The target is a PLP-dependent transferase from Coriobacteriales: MTVSNDNNLGPLLPAGGGGPSLSALAALRRETDVAVWRRVSDVAQTCAKYLTCHPAVLAVRYPGLTTDASYQEASCTLEGGFGPLVDVCLARDGSWMRYDARHAIGDAREEVLRLERALGTL

The starting antibody Fv, with VH and VL each numbered sequentially: VH: QVQLVQSGAEVKKPGASVKVSCKAFGYTSTIYVFHWVRQAPGQGLEWVGWIYLKYGRTKYAQKFQGRVTMTRDTSISTAYMELSRLRSDDTAVYYCARGVVAGALSSKLVWGQGTMVTVSS VL: DIQMTQSPSSVSASVGDRVTIACRASQDIFGLLNWYQQRPGKAPQLLIYAASSLASGVPSRFSGSGSGTDFTLTINSLQPEDFATYYCQQDWPFTLTFGGGTKLEIK

All structures and outcomes here come from a prediction model, and binding has not been measured.

## Mutant 1: VH 52

The VH tyrosine 52 to leucine mutant shows poorer predicted binding than the starting design, which remains the reference. In CDR-H2, Tyr52 rests against target Pro55 and Ala56. The mutant cannot be placed reliably, so its contacts are unknown.

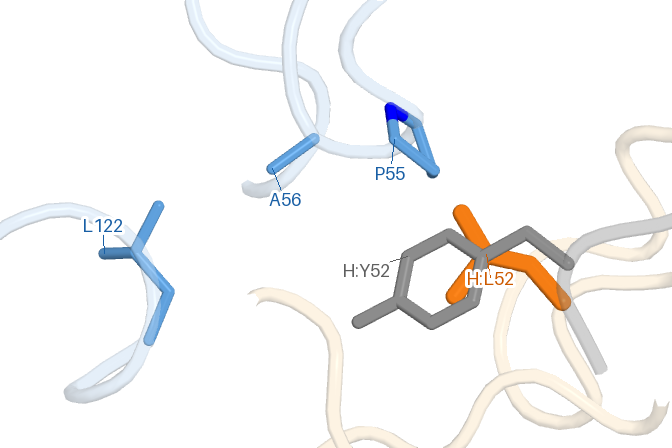
VH tyrosine 52 (gray) to leucine (orange), with target Pro55, Ala56 and Leu122 in blue. Here and below, any dashes link polar atoms that lie close in one sampled model; the description keeps to bonds found in a majority of the models.

## Mutant 2: VL 30

VL phenylalanine 30 to glycine is predicted to give a weaker binder. This CDR-L1 ring contacts target Thr46. Glycine removes the side chain and may loosen the loop, but the mutant's placement is too uncertain to confirm this.

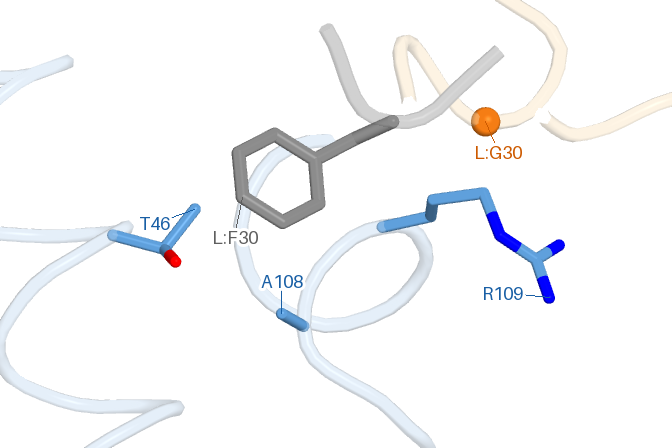
VL phenylalanine 30 to glycine, with target Thr46, Ala108 and Arg109.

## Mutant 3: VH 52

With VH tyrosine 52 to phenylalanine, affinity is estimated to be lower than that of the reference. No dependable binding geometry emerges. Since phenylalanine keeps the ring, the tyrosine hydroxyl probably matters.

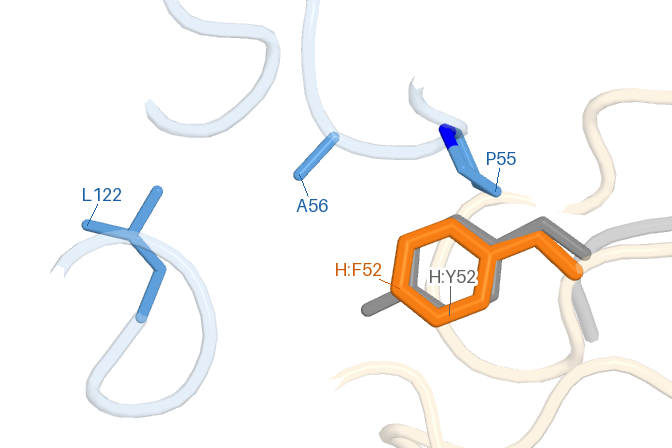
VH tyrosine 52 to phenylalanine, with target Pro55, Ala56 and Leu122.

## Mutant 4: VH 100

The VH valine 100 to proline mutant shows better predicted binding and becomes the reference. Neither residue contacts the target consistently. Elsewhere, VH Tyr55 gains packing against target Leu122, and the VL Phe30 backbone gains a hydrogen bond to target Arg109. Proline may act indirectly by restraining CDR-H3.

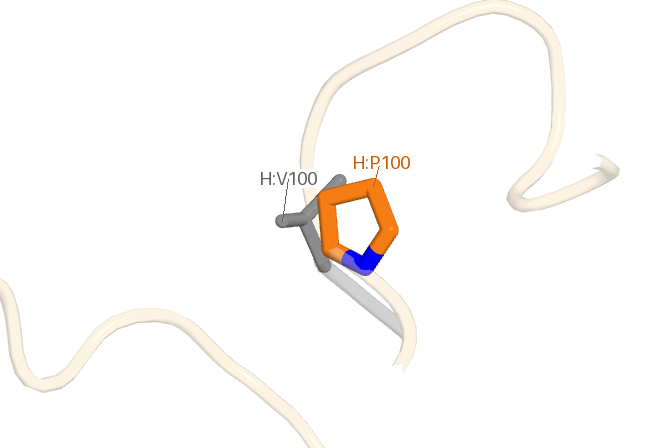
VH valine 100 to proline, with no target residue close enough to draw.

## Mutant 5: VH 105

VH leucine 105 to glutamate is modelled as a weaker binder. In CDR-H3, leucine lies against target Tyr50, Val112, Leu113 and Glu116, and its backbone hydrogen-bonds to Glu116. Glutamate only grazes that residue, while VH Ala102 shifts from target Gly120 to Glu116. In this reference, the lost nonpolar packing may account for the decline.

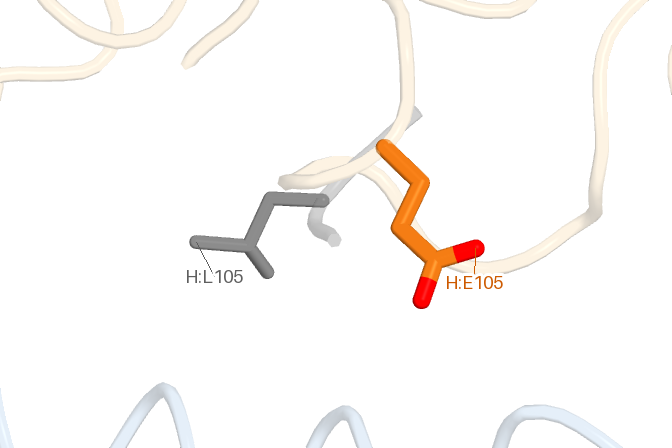
VH leucine 105 to glutamate, with the old binder overlaid on the new pose and no target residue close enough to draw.

## Mutant 6: VL 30

For VL phenylalanine 30 to leucine, estimated affinity is close to that of the reference, which is retained. The backbone hydrogen bond to target Arg109 persists, and packing moves from target Thr46 to Arg109, apparently an even exchange. VH Arg57 loses contact with target Leu58.

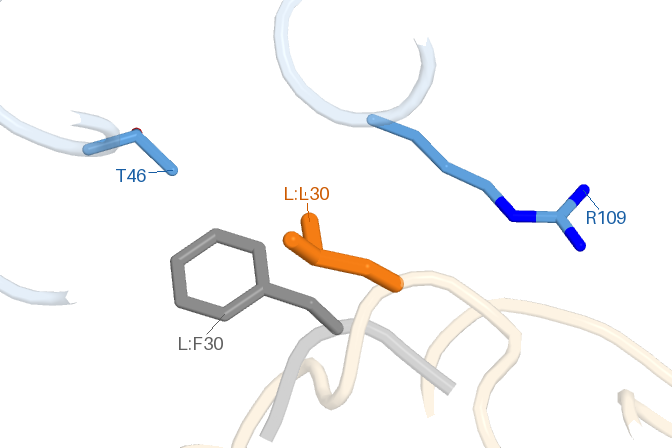
VL phenylalanine 30 to leucine, with target Thr46 and Arg109.

## Mutant 7: VH 33

The VH valine 33 to leucine mutant shows essentially unchanged predicted binding and is not kept. Both CDR-H1 side chains touch target Pro55, so the extra carbon reaches no new partner.

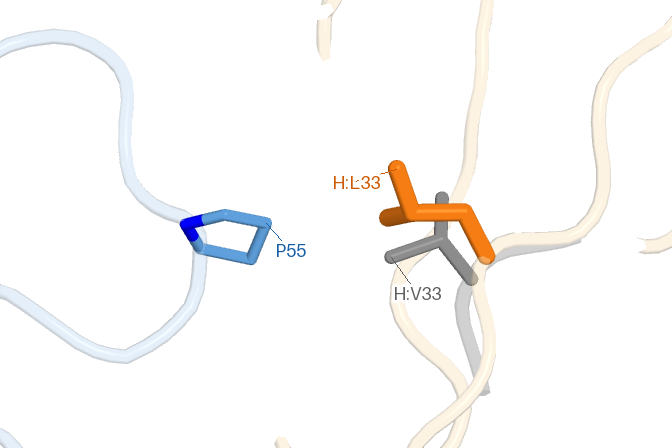
VH valine 33 to leucine, with target Pro55.

## Mutant 8: VL 93

VL proline 93 to methionine is predicted to bind about as effectively as the reference, which stays. In CDR-L3, methionine keeps the contact with target Cys53 and adds Lys49. The cost of ordering a flexible side chain may offset that addition.

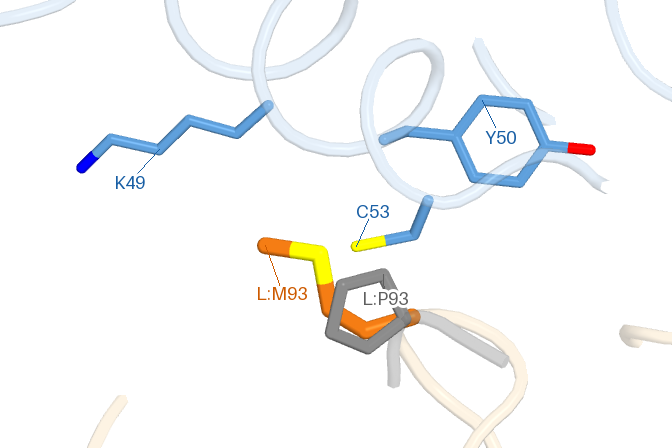
VL proline 93 to methionine, with target Lys49, Tyr50 and Cys53.

## Mutant 9: VL 32 and 93

With VL leucine 32 to phenylalanine and VL proline 93 to leucine, estimated affinity is higher, and both substitutions enter the reference. Leu32 has no consistent target contact, whereas Phe32 reaches target Arg109 and Leu113. Position 93 still contacts target Cys53, and VH Arg57 loses target Leu58. An aromatic ring plausibly suits the arginine and leucine surfaces, but neither substitution is tested alone.

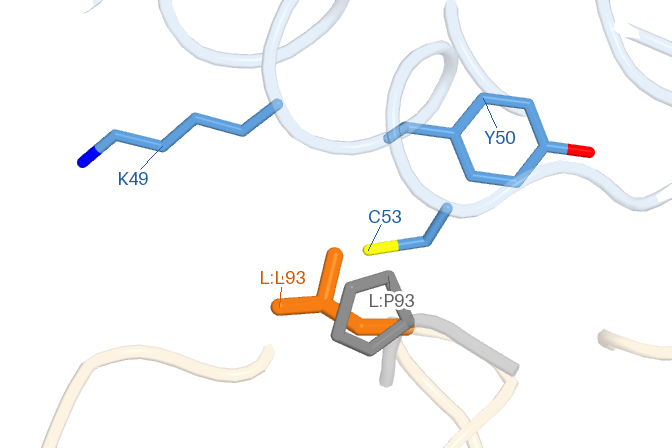
VL proline 93 to leucine, with target Lys49, Tyr50 and Cys53.

## Mutant 10: VH 105

The VH leucine 105 to isoleucine mutant shows little change in modelled binding and is not adopted. Isoleucine only brushes target Glu116, giving up leucine's backbone hydrogen bond there and its packing with Tyr50 and Leu113. The contacts do not explain this tolerance.

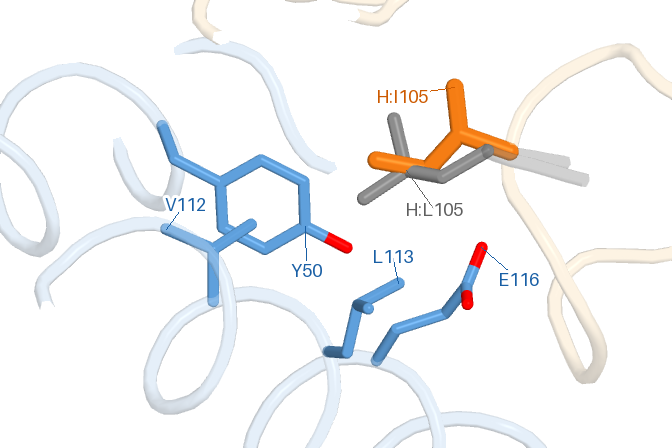
VH leucine 105 to isoleucine, with target Tyr50, Val112, Leu113 and Glu116.

## Mutant 11: VL 30

Applied to the current reference, VL phenylalanine 30 to leucine gives a stronger predicted binder and is carried forward. Leucine retains packing with target Thr46 and Arg109 and the backbone hydrogen bond to Arg109, and adds Ala108. VL Leu93 gains target Lys49, while VH Tyr55 loses target Arg92. The same substitution is neutral in mutant 6, suggesting that its benefit depends on the intervening VL changes.

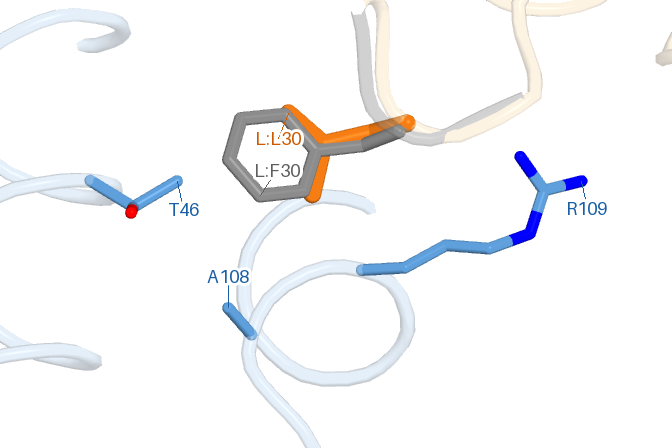
VL phenylalanine 30 to leucine, with target Thr46, Ala108 and Arg109.

## Mutant 12: VL 32 and 93

With VL phenylalanine 32 to glutamate and VL leucine 93 to valine, estimated affinity is far below that of the reference. Glutamate loses target Leu113 and scarcely meets Arg109, despite their opposite charges. Valine keeps target Cys53 but loses Lys49 and Tyr50. VH Tyr55 regains target Arg92. Reduced VL packing is the likely cause, though the two effects cannot be separated.

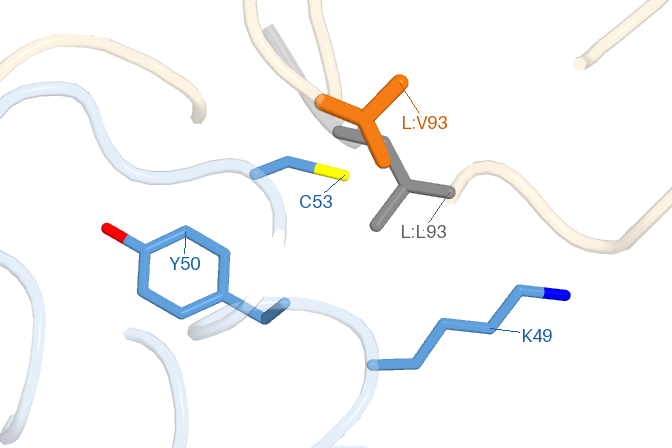
VL leucine 93 to valine, with target Lys49, Tyr50 and Cys53.

## Mutant 13: VH 31 and 53

The mutant combining VH isoleucine 31 to aspartate and VH leucine 53 to proline shows roughly unchanged predicted binding and is not kept. Aspartate replaces marginal contacts at target Gly120 and Thr121 with a hydrogen bond to Thr121, while position 53 has no lasting contact either way. This bond and added packing elsewhere may be offset by losses, including the links from VH Tyr52 and Lys54 to target Leu122.

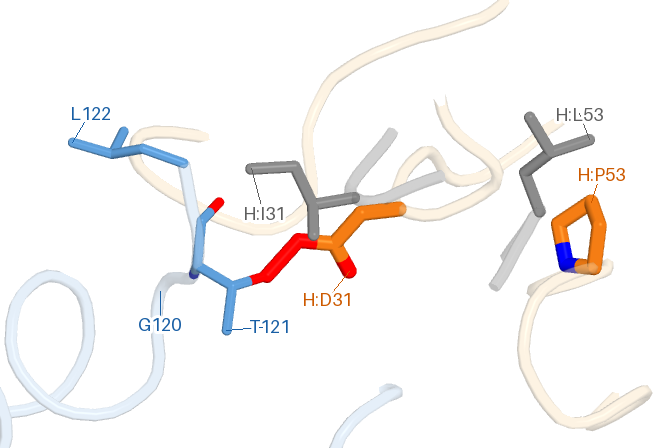
VH isoleucine 31 to aspartate and leucine 53 to proline, with target Gly120, Thr121 and Leu122.

## Mutant 14: VH 33 and 52

Together, VH valine 33 to tyrosine and VH tyrosine 52 to leucine give a much weaker predicted binder. Both new residues contact target Pro55, but position 52 loses target Ala56 and its hydrogen bond to the Leu122 backbone. VH Lys54 also leaves target Leu122, and VH Arg57 loses its bond to the target His54 backbone. Removing Tyr52 probably contributes, consistent with mutants 1 and 3, although VH Tyr33 may add to the cost.

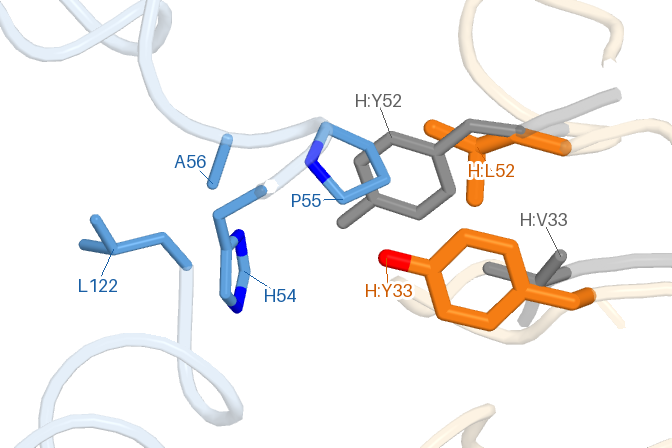
VH valine 33 to tyrosine and tyrosine 52 to leucine, with target His54, Pro55, Ala56 and Leu122.

## Mutant 15: VH 105

When VH leucine 105 to glutamate is repeated, estimated affinity is close to that of the reference, which stands. Leucine's contacts again shrink to a slight touch on target Glu116. This time VH Val101 gains target His54 and Pro55, and VH Tyr55 gains target Arg92, which may compensate.

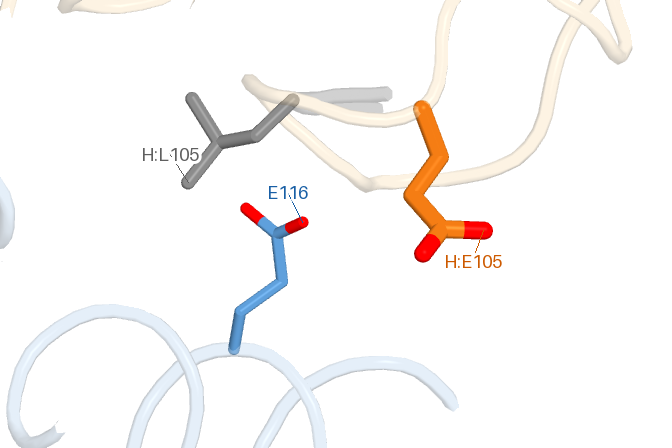
VH leucine 105 to glutamate near target Glu116, with the old binder overlaid on the new pose.

## Mutant 16: VH 104

The VH alanine 104 to glycine mutant shows poorer computed binding. The backbone hydrogen bond to target Glu116 passes from this position to VH Gly103, and both VH Leu105 and VL Leu93 lose target Tyr50. Glycine's flexibility may let CDR-H3 settle less favorably.

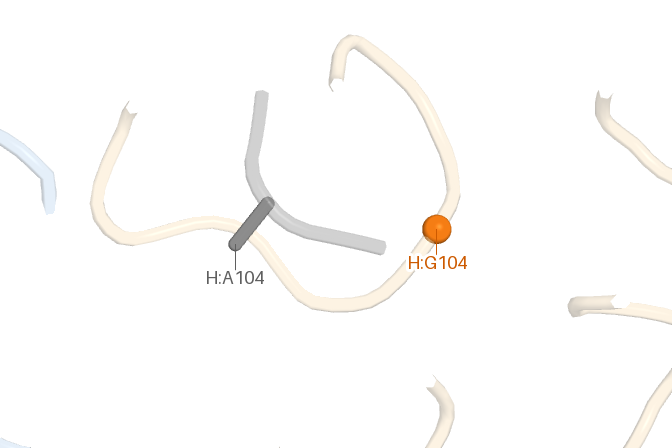
VH alanine 104 to glycine, with the old binder overlaid on the new pose and no target residue close enough to draw.

## Final design and target preferences

The best design is mutant 11, carrying VH valine 100 to proline and, in VL, phenylalanine 30 to leucine, leucine 32 to phenylalanine and proline 93 to leucine. It is predicted to bind far better than the start, with moderate confidence in the interface.

Final sequence: VH: QVQLVQSGAEVKKPGASVKVSCKAFGYTSTIYVFHWVRQAPGQGLEWVGWIYLKYGRTKYAQKFQGRVTMTRDTSISTAYMELSRLRSDDTAVYYCARGPVAGALSSKLVWGQGTMVTVSS VL: DIQMTQSPSSVSASVGDRVTIACRASQDILGFLNWYQQRPGKAPQLLIYAASSLASGVPSRFSGSGSGTDFTLTINSLQPEDFATYYCQQDWLFTLTFGGGTKLEIK

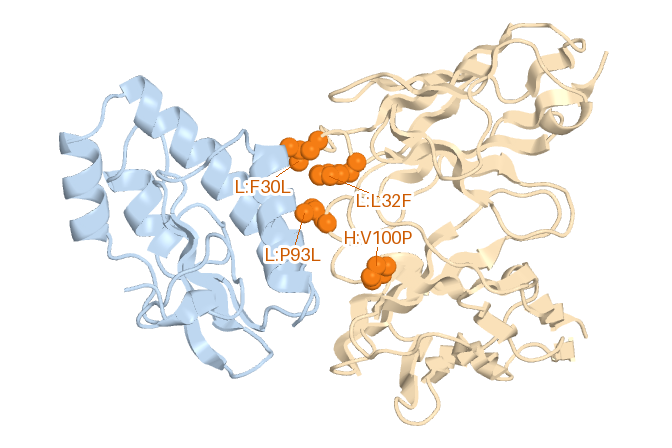
The final complex, with the target pale blue, the binder pale orange and the substituted side chains as orange spheres.

The predictions favor nonpolar VL side chains against the target helices: Leu30 and Phe32 around target Arg109, and Trp92, Leu93 and Phe94 around target Tyr50. In VH, Trp50 and Tyr52 cover target Pro55, while Tyr52, Tyr55 and Arg57 hydrogen-bond to the backbone of target loops. Of these VH residues only Tyr52 is varied, and it appears to need its hydroxyl. CDR-H3 fares best with proline at 100 and alanine at 104, whose backbone bonds to target Glu116.

The predictions disfavor replacing VH Tyr52, placing glycine at VL 30 or VH 104, and pairing glutamate at VL 32 with valine at VL 93. Leucine or isoleucine serves at VH 105, whereas glutamate is tolerated in only one of two backgrounds. Added contacts alone do not ensure a predicted gain, and a neutral substitution can merit retesting once its neighbors change.